Substitutions in a nanobody against an archaeal HypC/HybG/HupF chaperone

The starting design was a 114-residue nanobody (VHH) that sat with its CDR loops against the strands of an archaeal hydrogenase formation chaperone of the HypC/HybG/HupF family. All structures and outcomes here are model predictions, and none has been tested by experiment.

Target sequence: MCLGIPARVVAVRGKQAVLDLRGREVVADASAVSVSPGDYVLAYSGLIVQVLSREEAEETLALLDQVERAAPVTQ

Starting nanobody: DVQLQESGGGLVQAGGSLRLSCAASGSSIADFVVGWWRQAPGKEREFVARIVWDDDIKLADSVKGRFTISIDSAENTLALQMNRLKPEDTAVYYCFANRWGEYWGQGTQVTVSS

Structure prediction before any mutation:
Amino acid sequence: MCLGIPARVVAVRGKQAVLDLRGREVVADASAVSVSPGDYVLAYSGLIVQVLSREEAEETLALLDQVERAAPVTQ
Amino acid sequence: DVQLQESGGGLVQAGGSLRLSCAASGSSIADFVVGWWRQAPGKEREFVARIVWDDDIKLADSVKGRFTISIDSAENTLALQMNRLKPEDTAVYYCFANRWGEYWGQGTQVTVSS
């Protein structure tokens, strides 16, 4: 499974969208895939390539949160 | 991909005004979420304001009604107009630009005296 970091679409204007990427807002290219505010997406190098189901996005974000909270074994 | 340079910081009395400017080169500022963070000595960075698409603005509660953020697309610059300054506004102010990468200026010192 190729794991991308899901981002939530905050706003859309023309062929651009503002994404919330783990608390950081970024502009992404929305020309390849139709998106709406509230969608979860994957982007590669600033291009939105896929809309995720809510379930897929929520599962991935929950998994990433667990990894980030885990105590580093090497420390 | 984009380089940012702040200017306009300085020393000002409480109640006064300053206008910060952030000049961008390498890319058009219109393609980014752009804004300002600040950091006072011994504190974590604090969000101040951001703008996207010339008209989608967010301001921190602590600066609403006093600070105004704007873009000049022709000059490729970001501005922060700071009015009714308080000593609590004393900090290094950093402009930022977010697209896929995150880019920061070097910072400009703002000092507000009582």
């Amino acid at each position: 499974m190729c794991l991308g970091i899901p981002a939530r679409v905050v706003a859309v204007r023309g062929k651009q969208a503002v994404l919330d990427l783990r608390g950081r807002e970024v502009v992404a290219d929305a020309s390849a895939v139709s998106v709406s505010p509230g969608d979860y997406v994957l982007a590669y190098s600033g291009l939105i390539v896929q809309v995720l189901s809510r379930e897929e996005a929520e599962e991935t974000l929950a998994l990433l949160d667990q990894v980030e909270r885990a105590a580093p074994v090497t420390q | 991909d984009v380089q940012l340079q702040e200017s306009g910081g300085g020393l000002v009395q409480a109640g006064g005004s300053l206008r910060l400017s952030c000049a961008a080169s390498g890319s058009s500022i219109a393609d980014f979420v752009v804004g300002w963070w600040r950091q006072a000595p011994g504190k974590e960075r604090e969000f101040v304001a951001r703008i996207v698409w010339d008209d989608d603005i967010k301001l921190a509660d602590s600066v609403k009604g006093r600070f105004t953020i704007s873009i000049d697309s022709a000059e490729n610059t970001l501005a922060l107009q700071m009015n009714r300054l308080k000593p609590e506004d004393t900090a290094v102010y950093y402009c930022f630009a977010n697209r896929w990468g995150e880019y920061w200026g070097q910072g400009t010192q703002v000092t507000v005296s009582s």

Numbering is sequential along each chain and follows no antibody scheme. In the binder's CDR2, W53 lay across target A11, V12, R13, Q16, A17 and V18 and hydrogen bonded to Q16, while its neighbour V52 rested on target V18. Binder R50 and K58 formed salt bridges with target E25, and binder D55 formed one with target R13. From CDR1, V33 leaned against target E25 and V26.

In CDR3, N98 sat against target R24 and V26 and hydrogen bonded to the backbone of target E25. Binder W100 covered target L21, A43, S45 and G46, and its backbone hydrogen bonded to target R24, against which binder E102 also packed. Each variant was built on, and compared with, the best design so far, called the incumbent.

The first variant combined D31G and N98S, and predicted affinity decreased relative to the starting design. Binder D31 had only grazed target V27, whereas N98 had supplied both packing and a hydrogen bond. The shorter serine may not have reached the backbone of target E25, but the variant could not be placed reliably, and the two effects could not be separated.

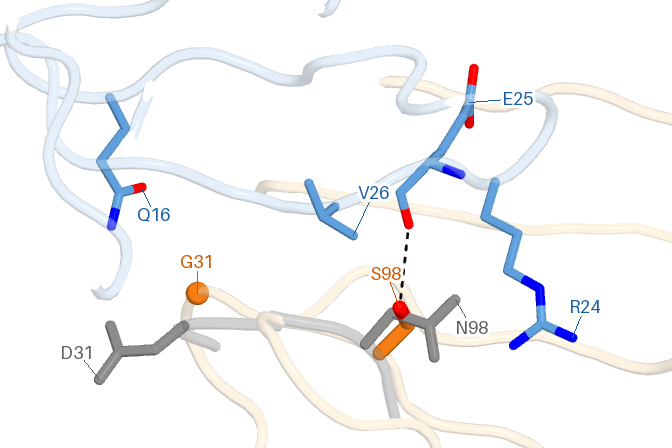
N98S and D31G near target Q16, R24, E25 and V26, with old side chains in gray, new ones in orange and target residues in blue. Only one of the repeated predictions is pictured each time, with dashes for its possible hydrogen bonds; a bond that most other predictions lack is treated as absent in the text.

With D31W, N98I and R99W, the binder was predicted to hold the target far less firmly. No dependable binding geometry emerged. Isoleucine cannot make the side-chain hydrogen bond of N98, and two bulky tryptophans replaced residues that had only brushed the target strand around V27, so lost bonding and crowding were both plausible causes.

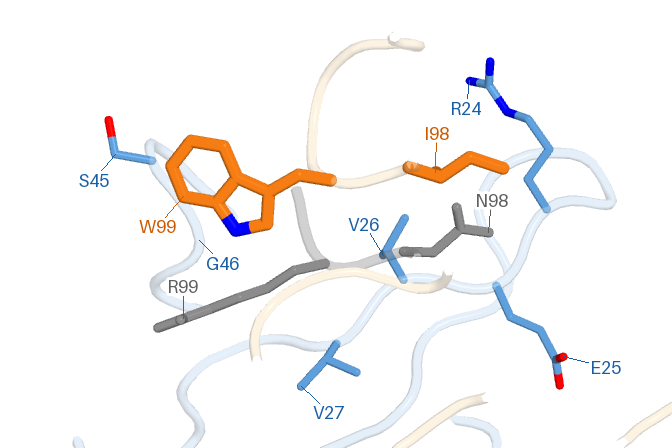
N98I and R99W beside target R24 to V27, S45 and G46.

It would seem that R50L left predicted affinity far lower. Binder R50 had paired with the carboxylate of target E25, and leucine offers neither the charge nor the reach to do so. The complex became uncertain after this single substitution, which suggested that the salt bridge mattered and that binder K58 could not cover for it.

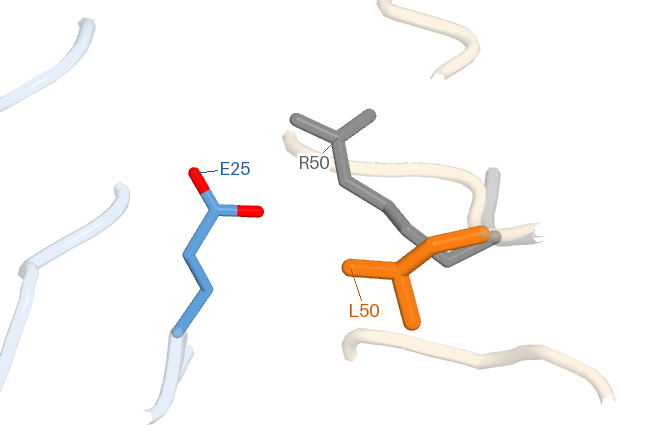
R50L and target E25, with the variant laid onto the earlier design's pose.

Next the binder was modified through V52T, N98H and G101Y, and its computed affinity fell sharply. Threonine put a hydroxyl where valine had met the nonpolar target V18, histidine changed the group facing the target E25 backbone, and tyrosine replaced a glycine that had skimmed target R24. Without a trustworthy structure, no one substitution could be blamed.

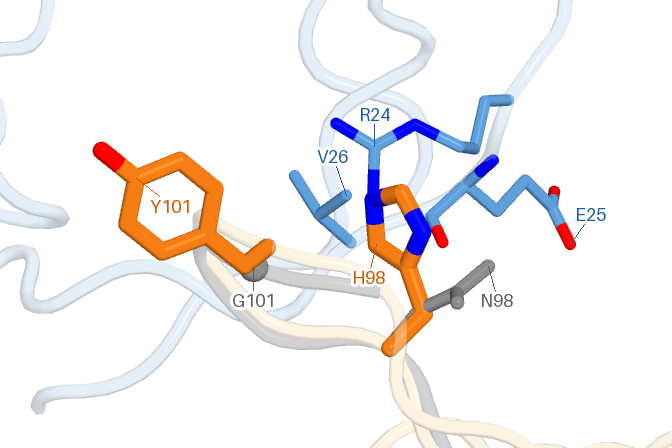
N98H and G101Y near target R24, E25 and V26, overlaid on the earlier design's pose.

Modelled binding after F32Y, N98F and R99Q was worse than that of the incumbent. Binder F98 still lay against target R24 but lost the packing on V26 and the hydrogen bond to E25, which a phenyl ring cannot donate. Binder Q99 gained a backbone hydrogen bond to target R24, and Y32 stayed peripheral. The losses at position 98 may have outweighed that gain.

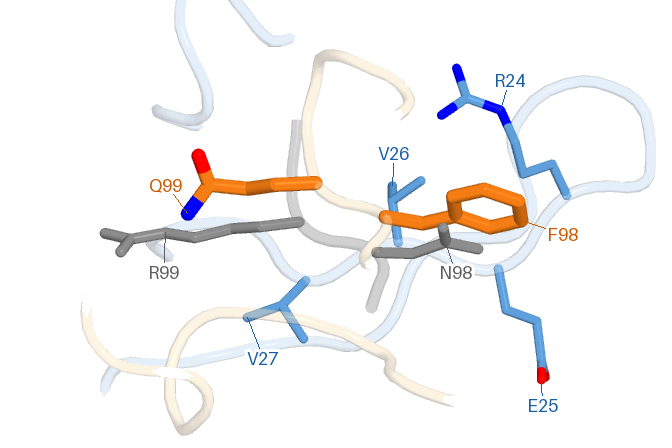
N98F and R99Q along target R24, E25, V26 and V27.

R99N was annotated as affinity-enhancing in the prediction, and this variant became the incumbent. Like the arginine, N99 only skirted target R24, V26 and V27, but the backbone of binder G101 gained a hydrogen bond to R24. A small, neutral, polar residue may have let the loop settle more comfortably beside that positively charged target side chain.

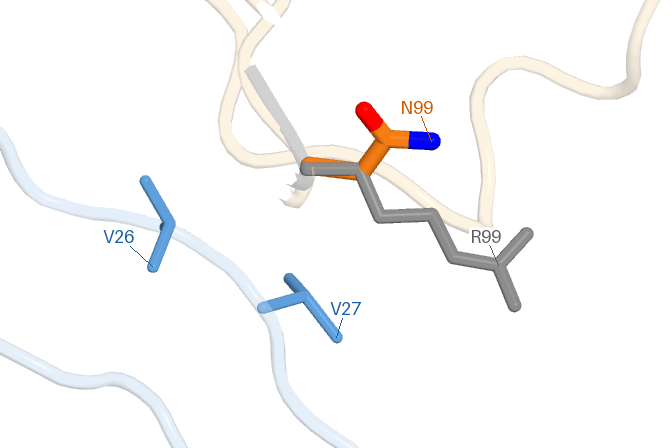
R99N next to target V26 and V27.

Following G101E, expected affinity was roughly maintained, and the incumbent stayed. The glutamate found no lasting partner, and the backbone hydrogen bonds from binder positions 100 and 101 to target R24 both disappeared. A new hydrogen bond between binder D31 and target Q16 may have offset them.

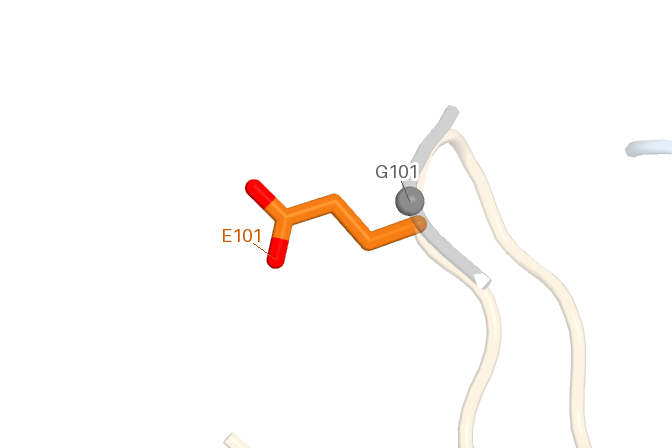
G101E, with no target residue close enough to be drawn.

With N99V and W100L, the modelled binder held the target much less firmly. Binder N99 had made only light contact, but W100 had spread over target L21, V26, A43, S45 and G46. Leucine has far less surface than an indole ring, making it the likelier reason that no convincing complex formed, although it was not tried alone.

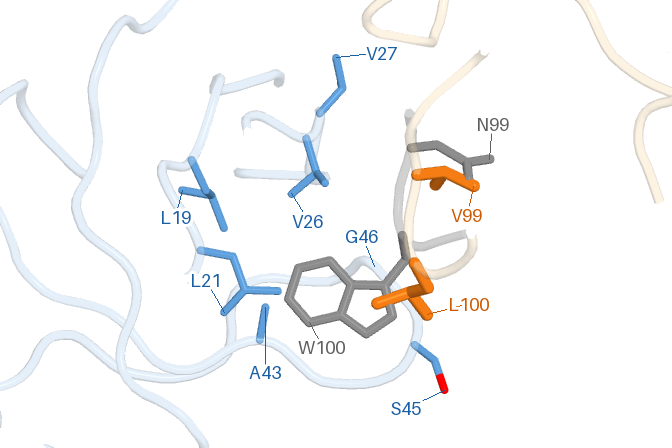
W100L and N99V among target L19, L21, V26, V27, A43, S45 and G46.

It appeared that N98V and E102T left computed affinity much lower. Both original residues had packed against target R24, and both replacements were short and beta-branched, with valine also unable to hydrogen bond to the target E25 backbone. The variant's placement was too uncertain to show which change mattered.

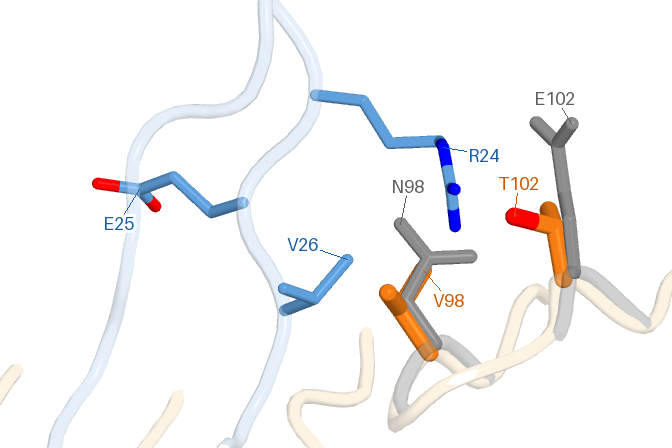
N98V and E102T by target R24, E25 and V26, superimposed on the earlier design's pose.

D55Y, D56S and N98H were introduced together, and predicted affinity dropped steeply. Tyrosine removed the charge that had paired with target R13, histidine replaced the asparagine bonded to target E25, and serine altered a residue with only a glancing contact to target A11. No clear binding mode emerged, as in the earlier variant carrying N98H.

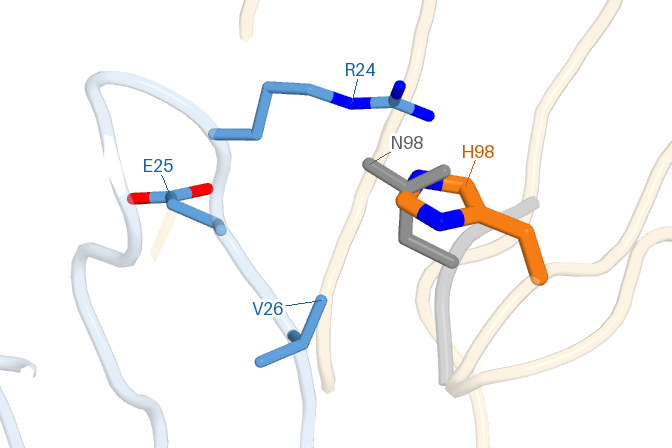
N98H facing target R24, E25 and V26.

Predicted binding after E102G was on par with that of the incumbent, which was kept. Removing the side chain reduced the packing against target R24 to a faint touch. Neither that packing nor the negative charge therefore seemed essential at binder position 102.

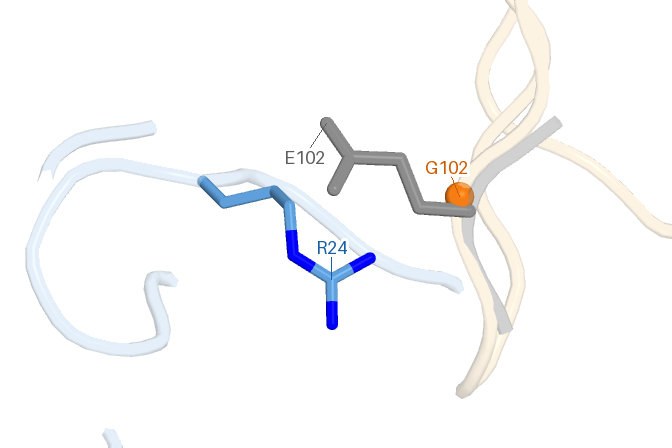
E102G beside target R24.

The prediction marked V52P as strongly affinity-reducing. Proline lost the contact with target V18, and the damage spread: binder W53 lost its packing on target V12 and its hydrogen bond to Q16, and binder V33 came off target V26. Proline restricts the backbone and lacks an amide hydrogen, so it probably distorted the loop that presents W53.

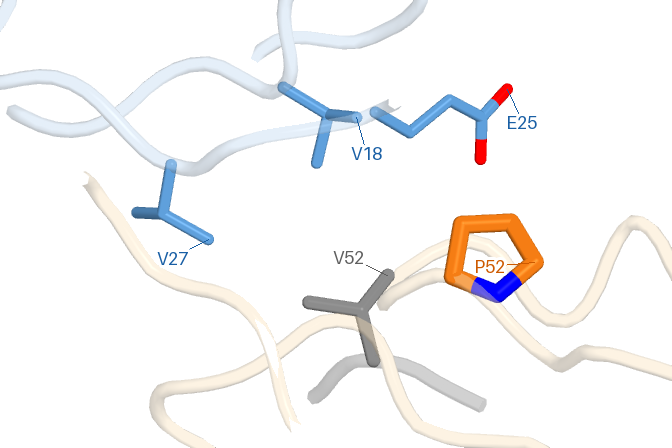
V52P near target V18, E25 and V27.

Following N99F, computed affinity decreased relative to the incumbent. Binder F99 reached target G46 and made a backbone hydrogen bond to target R24, but binder W100 and G101 lost their own bonds to R24, and N98 lost its packing on target V26. The ring seemed to win its contacts at the expense of the surrounding loop.

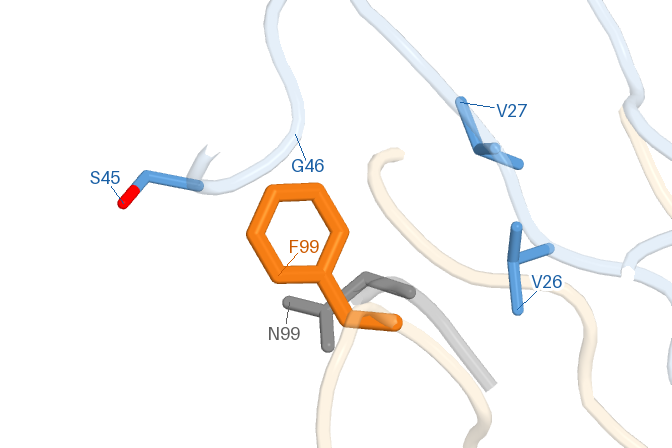
N99F with target V26, V27, S45 and G46.

With V52I and D55E, the binder was expected to hold the target about as firmly, and neither substitution was carried forward. Binder I52 still rested on target V18, but E55 lost the salt bridge to target R13 despite keeping its charge. Also gone were the links from binder V33 to target V26 and binder K58 to target E25, and the hydrogen bond from W53 to target Q16. New backbone-to-backbone hydrogen bonds from binder N99 and W100 to target V27 may have compensated.

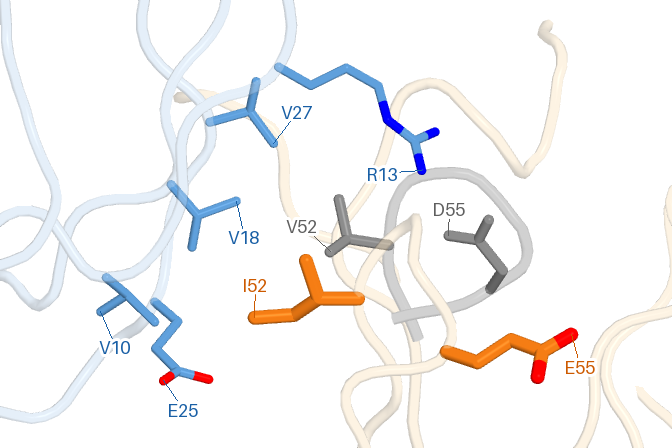
V52I and D55E near target V10, R13, V18, E25 and V27.

It would seem that V52F and D54G left predicted affinity higher, and both joined R99N in the incumbent. Binder F52 kept the contact with target V18 and extended to A11, while position 54 had no stable contact before or after. Fuller coverage of this nonpolar patch was a plausible explanation, though glycine may also have eased the turn. The gain came despite the loss of the salt bridge between binder K58 and target E25.

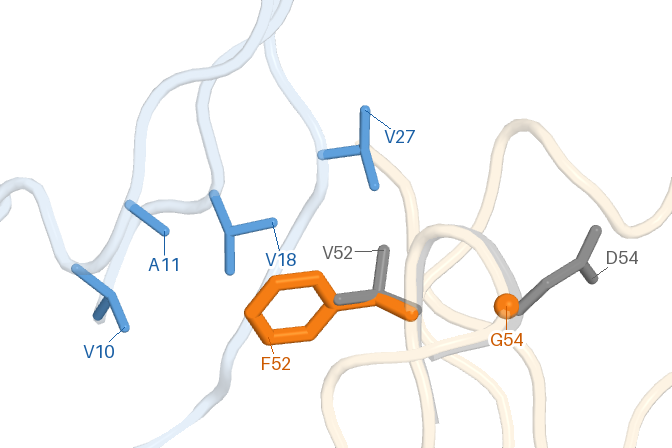
V52F and D54G with target V10, A11, V18 and V27.

The binder was then modified through W53Y, N99Y and G101W, and its modelled affinity fell a long way. The smaller ring at position 53 presumably covered less of the target surface between A11 and V18, while two large aromatics entered CDR3 near target R24. The variant had no well-defined position on the target, so either loop could have been responsible.

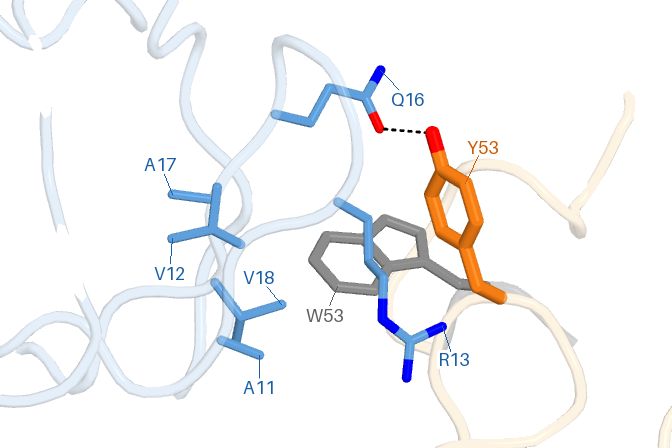
W53Y against target A11, V12, R13, Q16, A17 and V18.

Computed binding after F32M and N98T was worse than that of the incumbent. Binder M32 grazed target V27 just as phenylalanine had. Binder T98 kept the hydrogen bond to the target E25 backbone but lost the packing on R24 and V26, and binder V33 slipped off target V18. This hinted that the hydrogen bond alone did not account for the fit of asparagine.

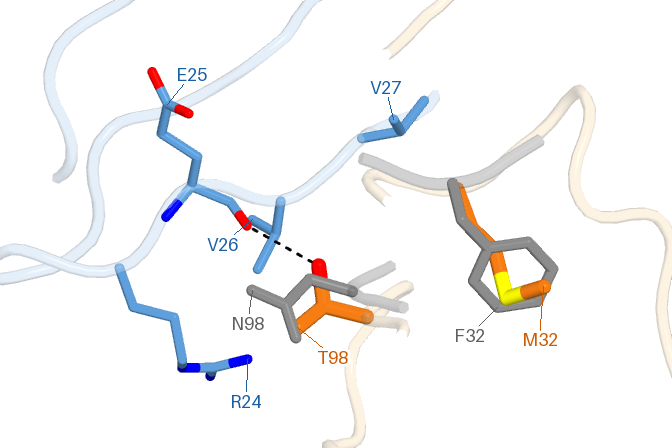
N98T and F32M along target R24, E25, V26 and V27.

F32M, V34A and E102Q together were annotated as affinity-enhancing in the prediction, and all three were carried forward. Their own contacts did not explain the gain: M32 still brushed target V27, A34 had no steady partner, and Q102 packed against target R24 as glutamate had. Elsewhere, binder W53 gained a backbone hydrogen bond to target R13, N99 paired backbones with target V27, and W100 reached target A28, while V33 left target V26 and N98 left target R24. The substitutions may have reseated the loops indirectly.

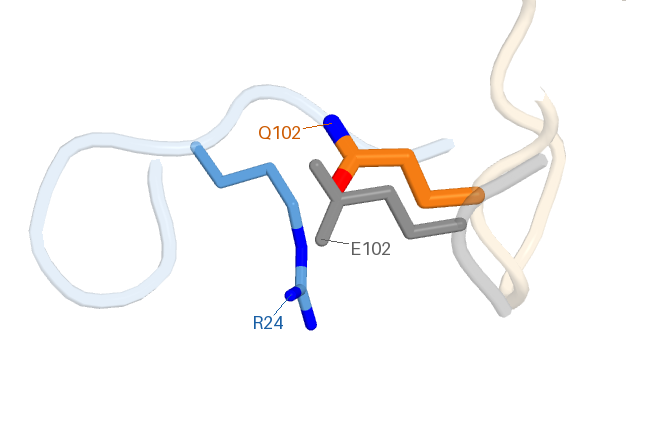
E102Q next to target R24.

Following A30S, predicted affinity was about maintained, and the incumbent stayed. Neither alanine nor serine at this CDR1 position made a persistent contact with the target, so the added hydroxyl apparently had little to offer the interface.

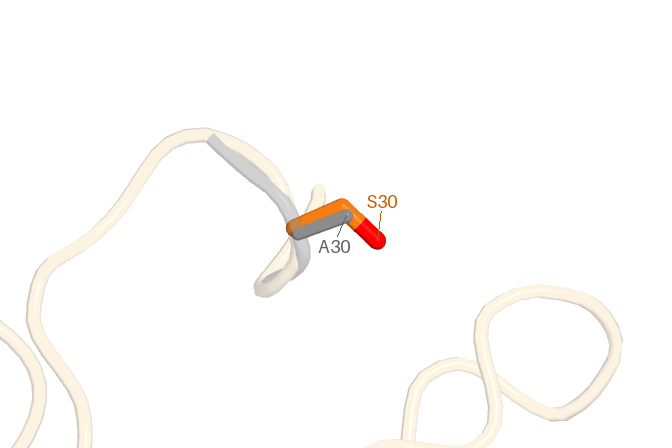
A30S, with no target residue near enough to be shown.

The best design overall carried F32M, V34A, V52F, D54G, R99N and E102Q. It was predicted to bind far better than the starting design, with moderate confidence in the modelled interface.

Final nanobody: DVQLQESGGGLVQAGGSLRLSCAASGSSIADMVAGWWRQAPGKEREFVARIFWGDDIKLADSVKGRFTISIDSAENTLALQMNRLKPEDTAVYYCFANNWGQYWGQGTQVTVSS

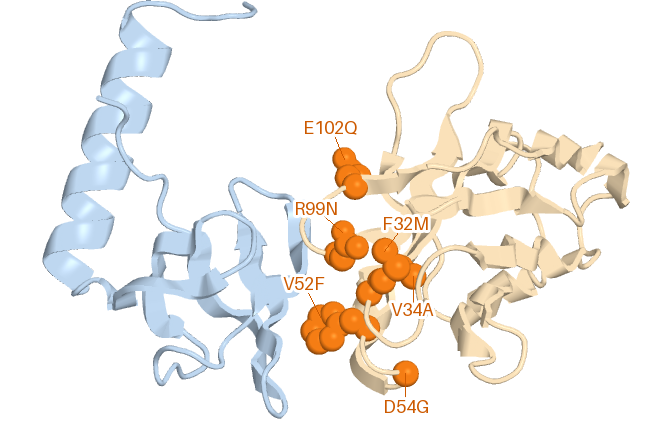
The whole final complex, with the target in pale blue, the binder in pale orange and side chains that differ from the start as orange spheres.

For this target, the predictions favored two aromatic anchors. One was binder W53 on the target strands from A11 to V18, supported by a hydrophobic residue at 52, phenylalanine in the best design. The other was binder W100 on target L21, V26, A28, A43, S45 and G46, although neither tryptophan was ever replaced alone. They also favored gripping target E25 twice, with binder R50 at its carboxylate and N98 at its backbone. Every variant that replaced N98 fared worse, though always alongside other substitutions.

Around that core, the predictions favored a small polar asparagine at binder position 99, and the best design retained V33 against target V18 and E25 and D55 opposite target R13. Binder positions 30, 101 and 102 tolerated the single substitutions tried, and the K58 salt bridge looked dispensable. The predictions argued against losing the charge at 50, placing proline at 52, shrinking either tryptophan or putting a bulky aromatic at 99.